The target was a DUF3990 domain-containing protein from Lachnospiraceae.

Target sequence: MSKFKIKNTIYHGTIADIDNIDLTAGRGYKDFGKGFYLAYDKAQSIGIINKNYKIALKRKYSNITKNLYAFDTSQNELEKCKVKVFNSADIEWLDFILMCRKSSDTPHDFDVVIGPTADDDTSLCLNMYSEGVYGSVGSEEAKQTLLRNLEVENLGTQVFIGTKKGLSILCNKRRVDI

Starting minibinder sequence: MSREQLKKIVLEFYRDKAGELFDLSEEELEELYERIQDMSIKEIFEVFAELGVDPDDVVEYYREKRAQ

Here is the predicted structure of the unmutated complex.
């Protein structure tokens, strides 16, 4: 049986200061559900921080900081979890993220989901799909048209953690330089 | 809808909303408009982030336009 190997170190970028991970504090309507998101790529996390910081400043939010955290991963603990892995942004991935993006919570029972997540360009396409731009919402034709119009090659890999059991894959939390 | 058509919607958003949303002079707004003509949608949203705009703002604009 081929086993998925998680990257040894993954990153969480935020404009908040976190002491403890609170899975209920996240937003719904996100690609993999309501929970804790980490990026494989440090640069992607930094980009997310910088973008969110600029938007928050312009919208006059106060008490924002730029924080980048690194976590080491436990392959052994991951193997105890219910895990979904998307190796590519295909139709199965699209069905999954569309389901999650409609929900204020997490509409699945995976502890961990790993795969590509939407950037701004992709998010625009996904939201316009929901407006009927690519045809009747839910139809196979509309979904195939949407998928052909996504530029998915540049999407970074993220790790979603939705349960306390899933949090056990993370260790050695540390703040790192941006 | 093609990505070219989608970019048109993003540019229409700018034309209709930038003067209301951005604290820029008419000259600055026009110069920025000319710059974004040659950008990809991704690059445009990098610029829009500097101005406090994200993709959801464009989607809301589209919904409002359709409702007219």
């Amino acid at each position: 049986m081929s086993k998925f190997k998680i990257k040894n170190t993954i990153y969480h970028g935020t404009i908040a200061d976190i002491d403890n991970i609170d899975l209920t504090a996240g937003r719904g309507y996100k690609d993999f559900g309501k929970g804790f998101y980490l990026a494989y790529d440090k640069a992607q996390s930094i980009g997310i921080i910088n973008k969110n910081y600029k938007i928050a400043l312009k919208r006059k939010y106060s008490n924002i900081t730029k924080n980048l955290y690194a976590f080491d991963t436990s392959q052994n603990e991951l193997e105890k979890c219910k895990v979904k892995v998307f190796n590519s942004a295909d139709i199965e991935w699209l069905d999954f993220i569309l389901m999650c993006r409609k929900s204020s919570d997490t509409p699945h029972d995976f502890d961990v989901v790993i795969g590509p997540t939407a950037d701004d360009d992709t998010s625009l396409c996904l939201n316009m799909y929901s407006e009927g731009v690519y045809g009747s919402v839910g139809s196979e034709e509309a979904k195939q048209t949407l998928l052909r119009n996504l530029e998915v090659e540049n999407l970074g890999t993220q790790v979603f953690i939705g349960t306390k059991k899933g949090l056990s894959i993370l260790c050695n939390k540390r703040r790192v330089d941006i | 809808m093609s990505r070219e058509q989608l970019k048109k919607i993003v540019l229409e958003f700018y034309r209709d909303k930038a003067g209301e949303l951005f604290d820029l002079s008419e000259e600055e707004l026009e110069e920025l408009y000319e710059r974004i003509q040659d950008m990809s949608i991704k690059e445009i949203f990098e610029v829009f982030a500097e101005l406090g705009v994200d993709p959801d703002d464009v989607v809301e604009y589209y919904r409002e336009k359709r409702a007219q």

Every structure and outcome described here was predicted by computation, and none was measured.

## Candidate 1: I36→M

The substitution I36→M altered a residue in binder helix 2 that had no persistent contact with the target. The candidate scored above the starting design and became the parent sequence. M36 also stayed clear of the target, while binder M1 and A49 lost their packing on target Y134 and I55, respectively. The contacts did not explain the gain.

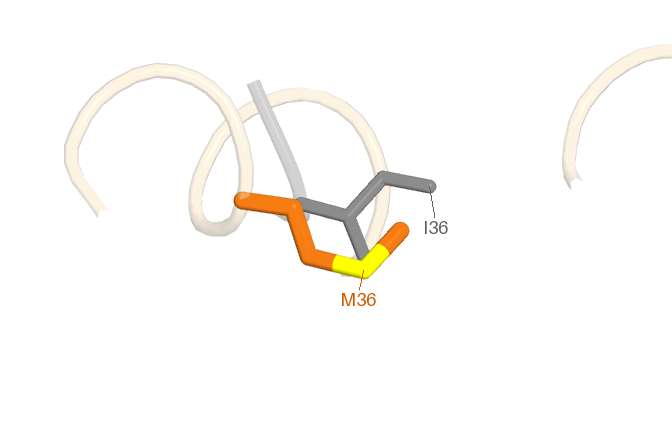
I36→M, with the old side chain gray and the new one orange; target residues, blue in the close-ups, are too distant to appear here. In every panel, a dashed line is a polar contact in that particular model; the discussion ignores those that don't recur across predictions.

## Candidate 2: R3→N

In binder helix 1, R3→N replaced an arginine that formed salt bridges with target D121 and E151, packed against E151 and hydrogen-bonded to the N149 backbone. The calculation strongly disfavored it, and the parent sequence was kept. N3 only rested against target N149, probably because a short, neutral amide could not replace a long cation between the carboxylates.

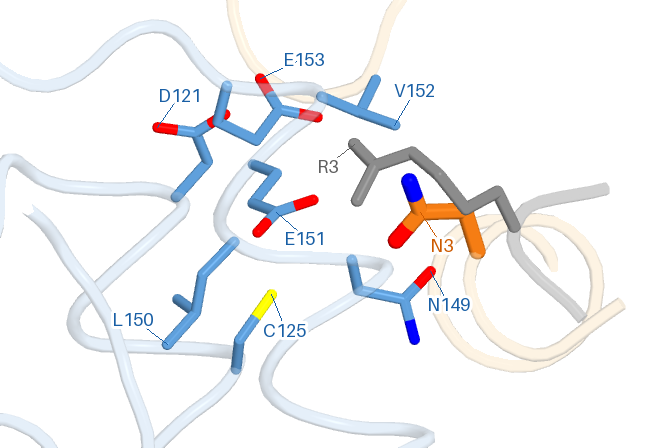
R3→N among target residues including D121, N149 and E151.

## Candidate 3: R3→K and D54→E

R3→K changed the same arginine, and D54→E lengthened a binder loop residue that grazed target K51 and I55. The pair scored far below the parent sequence and was dropped. K3 kept the bridge to target D121 and touched C125, but lost E151 and N149. Binder E54 met target I55 and formed a salt bridge with R59. Charge alone may not have replaced arginine's branched hydrogen-bonding group, although neither substitution was isolated.

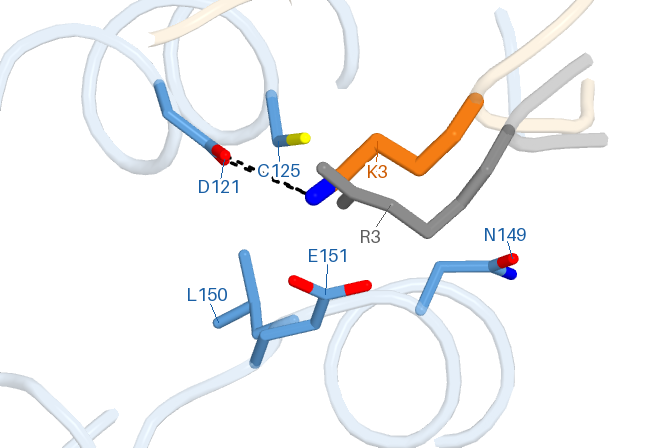
R3→K with target D121, C125, N149, L150 and E151.

## Candidate 4: L51→Y and R63→I

L51→Y altered a binder helix 3 residue that brushed target K58, while R63→I replaced a helix 4 arginine that packed and paired with target E131. This candidate was disfavored and set aside. Y51 remained marginal, and I63 kept the packing without the salt bridge. The lost charge pair was a plausible cause, though the tyrosine may have contributed.

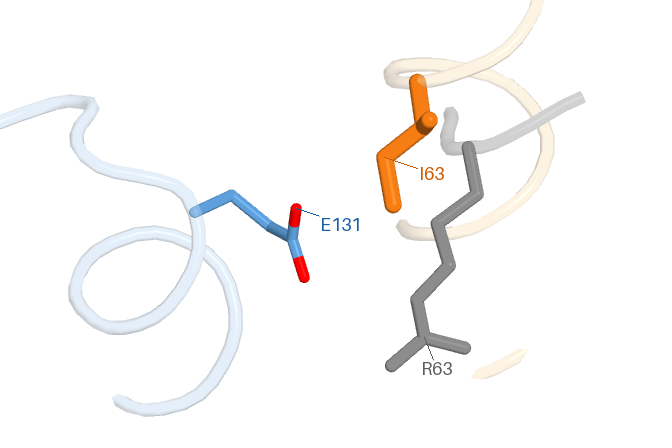
R63→I beside target E131.

## Candidate 5: F45→M and D54→T

F45→M replaced a ring in binder helix 3 that lay against target D120 and L124, and D54→T changed the loop residue near target K51 and I55. The calculation favored the combination, and both were carried forward. M45 retained the D120 contact, and T54 packed against I55. Binder K42 gained a salt bridge to target D121 and a hydrogen bond to the E151 backbone. Flexible methionine may have let helix 3 settle, and threonine's methyl group may have suited I55, but their contributions could not be separated.

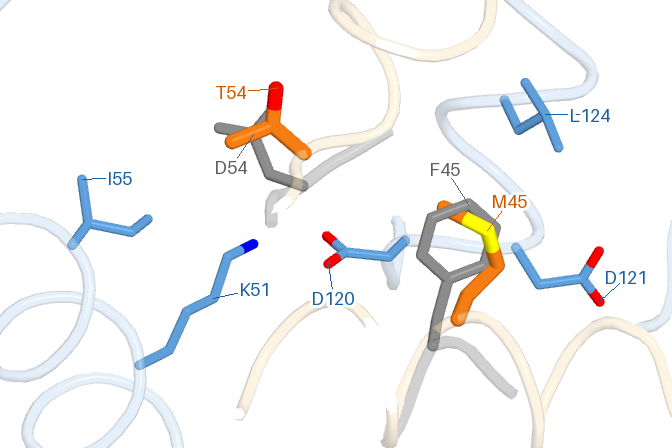
F45→M and D54→T with target K51, I55, D120, D121 and L124.

## Candidate 6: M45→G

M45→G removed the binder side chain resting on target D120. It scored far below the parent sequence, so M45 stayed. No reliable binding arrangement was predicted. Glycine probably left a gap at the interface and made helix 3 less stable.

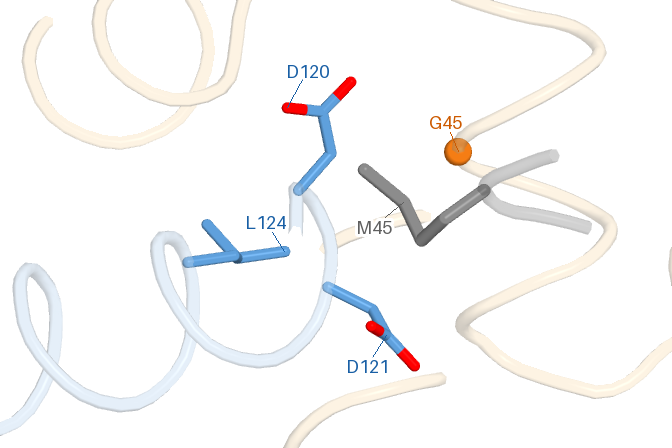
M45→G near target D120, D121 and L124.

## Candidate 7: R3→I

R3→I put a branched hydrocarbon where the binder's arginine engaged target D121, E151 and N149. Strongly disfavored by the calculation, it was not retained. I3 touched only N149, and binder K42 lost its bridge to D121 and its hydrogen bond to E151. A nonpolar group apparently could not support the polar network around this acidic patch.

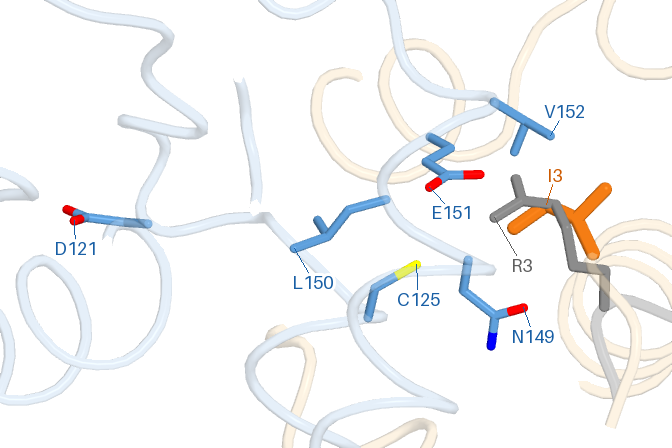
R3→I with nearby target residues, including D121, N149 and E151.

## Candidate 8: R3→G

R3→G removed altogether the binder side chain that bridged target D121 and E151. The candidate scored far below the parent sequence, which stood. G3 made a backbone hydrogen bond to target N149, but the salt bridges were gone, and binder K42 again lost its polar links to D121 and E151. New packing elsewhere, including binder L6 on target C125, apparently did not compensate.

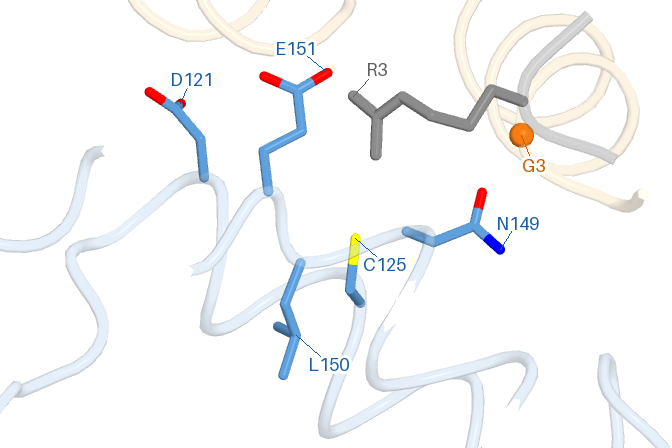
R3→G facing target D121, C125, N149, L150 and E151.

## Candidate 9: Y62→L and R63→I

In binder helix 4, Y62→L replaced a ring lying on target M128 and V133, and R63→I removed a salt-bridge partner of target E131. The calculation strongly disfavored the pair, and neither was kept. The binder could not be placed with confidence. Reduced nonpolar coverage may have compounded the loss of charge, but neither change was tested alone.

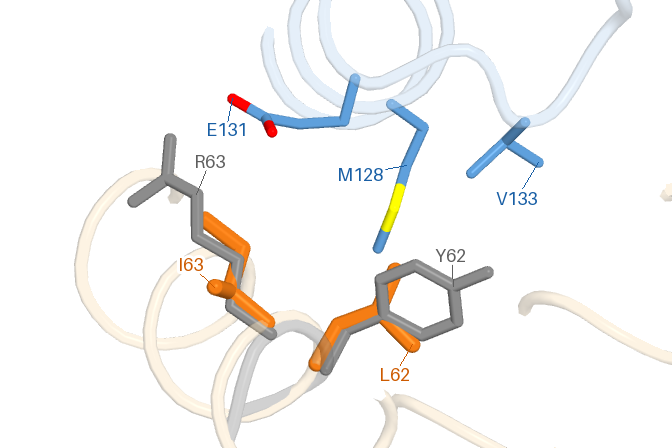
Y62→L and R63→I with target M128, E131 and V133.

## Candidate 10: M1→Q

M1→Q changed the binder's N-terminal residue, which contacted target V133. It scored far below the parent sequence and was discarded. The predicted complex was too uncertain to assign contacts. Glutamine resembles methionine in size, so its polar amide was probably a poor match for this hydrophobic surface.

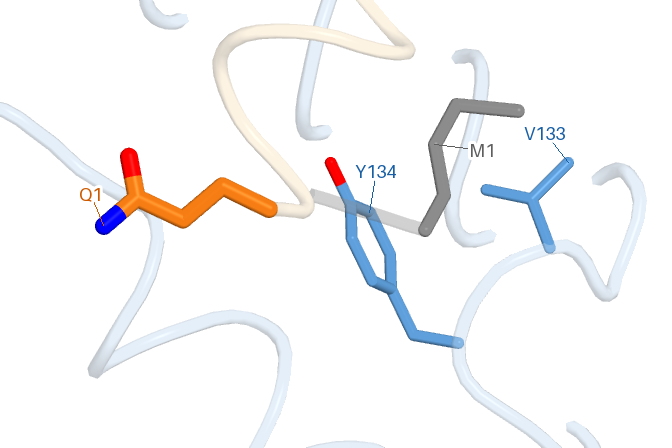
M1→Q, superimposed on the parent pose, with target V133 and Y134.

## Candidate 11: E50→Q and R66→H

E50→Q neutralized a binder helix 3 residue in slight contact with target K54. R66→H replaced a helix 4 arginine that formed a salt bridge with target E131 and hydrogen-bonded to its backbone. Together they were strongly disfavored, leaving the parent sequence unchanged. No dependable pose emerged. R66 had more to lose, but this candidate alone could not establish the cause.

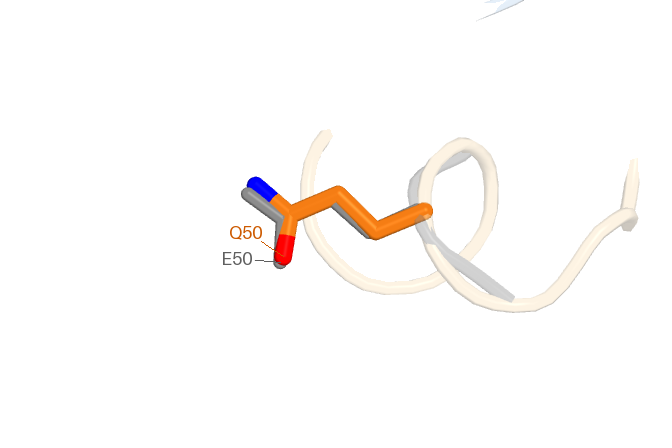
E50→Q, overlaid on the parent pose, with no target residue near enough to draw.

## Candidate 12: I41→H and T54→I

I41→H altered a binder helix 3 residue packed against target D121, and T54→I changed the loop residue touching target I55. This combination scored far below the parent sequence and was dropped. Its placement on the target was unresolved. A polar ring at position 41 or added bulk at 54 could have disturbed the fit.

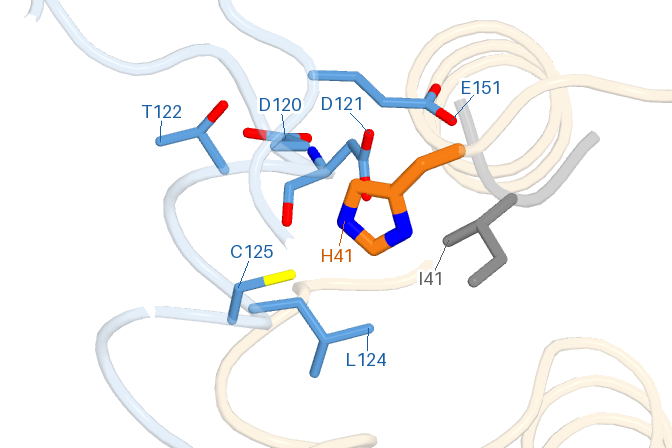
I41→H, placed on the parent pose, among target residues including D121, L124 and C125.

## Candidate 13: I41→F

I41→F enlarged the same binder side chain next to target D121. The calculation strongly disfavored it, and isoleucine was retained. F41 reached target L124 as well as D121, but neighboring binder K42 lost its hydrogen bond to the target E151 backbone. The ring may have distorted a close fit despite the added packing.

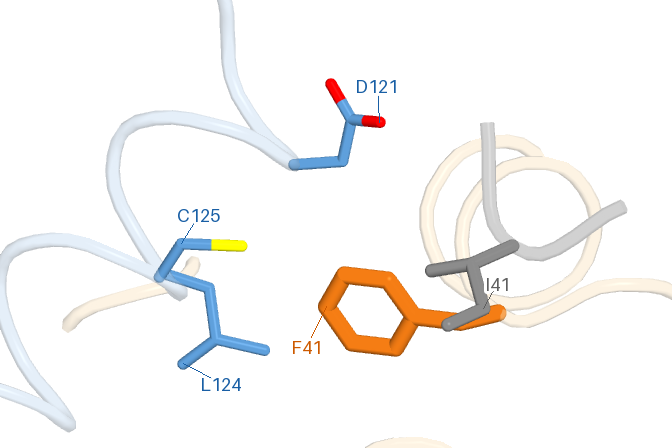
I41→F with target D121, L124 and C125.

## Candidate 14: R66→H

R66→H, now alone, replaced the binder arginine that held both the side chain and the backbone of target E131. It scored far below the parent sequence and was not adopted. No trustworthy pose was obtained, probably because the shorter, mostly neutral histidine could not maintain those interactions. This substitution was enough to account for the outcome of candidate 11, leaving the effect of E50→Q unknown.

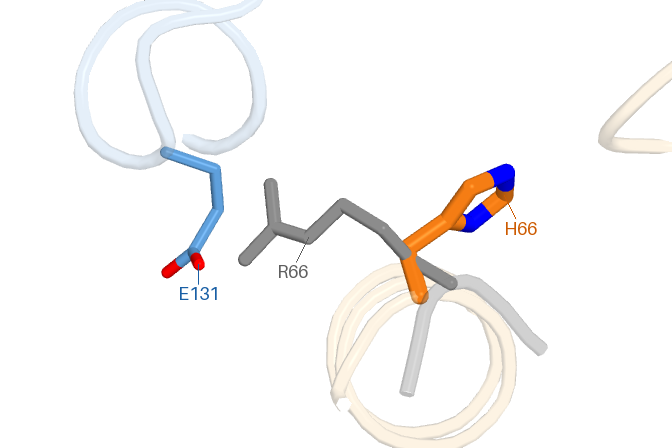
R66→H beside target E131.

## Candidate 15: M1→Y and K42→N

M1→Y changed the binder residue on target V133. K42→N replaced the helix 3 lysine that bridged target D119 and D121 and hydrogen-bonded to the E151 backbone. The pair was strongly disfavored and discarded. The prediction did not settle on a binding mode. Losing a cation at the acidic patch was a likely cost, though the bulkier tyrosine could also have interfered.

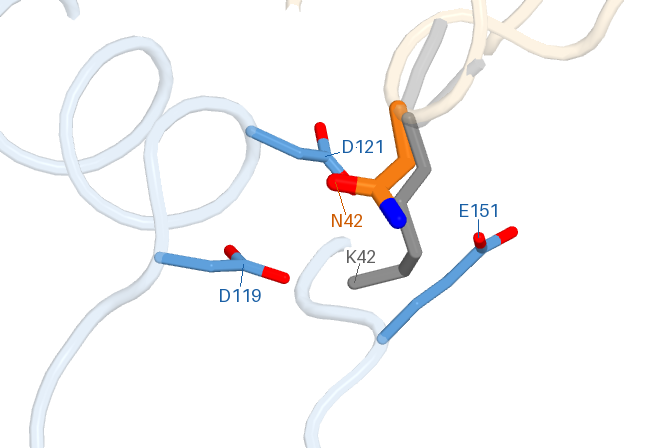
K42→N, superimposed on the parent pose, with target D119, D121 and E151.

## Candidate 16: L51→H

L51→H replaced the peripheral leucine of binder helix 3 that grazed target K58. It scored above the parent sequence and was carried forward. H51 only brushed target K54 and K58, while binder M1 and V59 gained packing on target M128. A polar residue may have suited this edge or subtly shifted the binder, but its own contacts did not explain the gain.

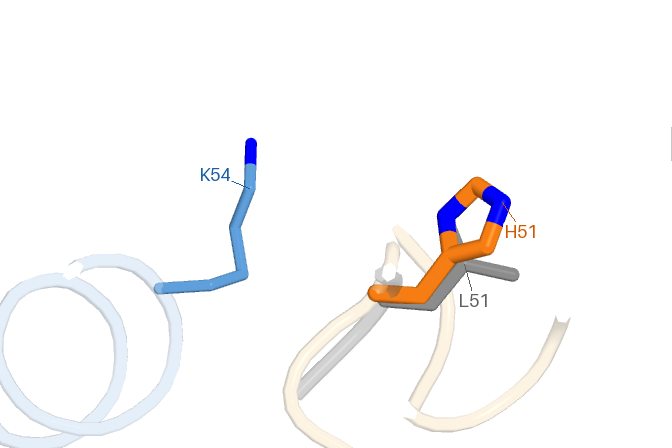
L51→H near target K54.

## Candidate 17: L6→G

L6→G removed a side chain in binder helix 1 that sat against target L124 and M128. The calculation strongly disfavored the change, so leucine remained. The binder's position could not be predicted reliably. Glycine probably emptied part of the hydrophobic interface and may also have loosened the helix.

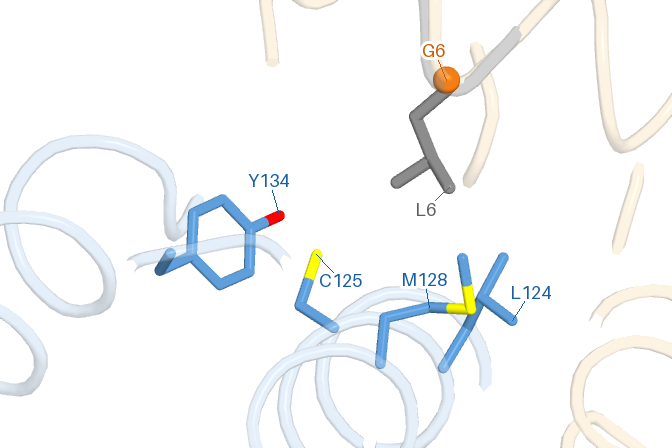
L6→G, overlaid on the parent pose, with target L124, C125, M128 and Y134.

## Final design and predicted preferences

Candidate 16, carrying I36→M, F45→M, L51→H and D54→T, was the best overall. It scored far above the starting design, and its interface was predicted with confidence.

Final sequence: MSREQLKKIVLEFYRDKAGELFDLSEEELEELYERMQDMSIKEIMEVFAEHGVTPDDVVEYYREKRAQ

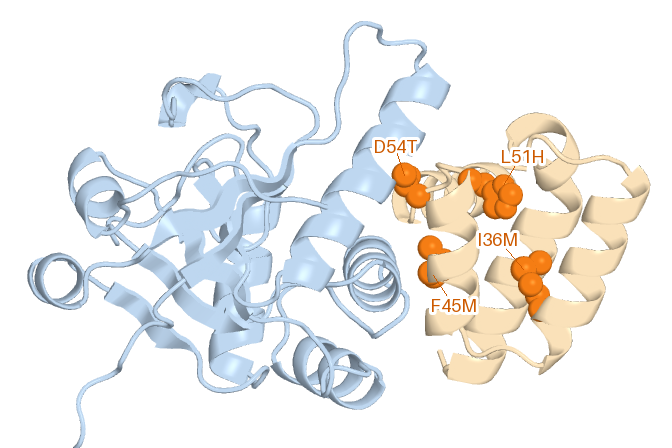
The final complex, with the target pale blue, the binder pale orange and side chains that differ from the start shown as orange spheres.

The predictions favored long, positively charged binder side chains at the target's acidic sites: R3 and K42 at the patch formed by D119, D121 and E151, and R63 and R66 at E131. Single substitutions supported the need for arginine at positions 3 and 66, whereas the evidence for K42 and R63 came only from paired changes.

On the target's nonpolar surface of L124, M128 and V133, the favored design placed hydrophobic binder residues M1 and L6, accompanied by P55, V58, V59 and Y62. Binder position 41 preferred isoleucine to a larger ring. M45 and T54 were favored as a pair, and M36 and H51 helped with little or no direct contact.

The predictions argued against shortening or neutralizing the interface arginines, placing a polar amide at binder position 1, putting an aromatic ring at 41, or reducing positions 6 and 45 to glycine.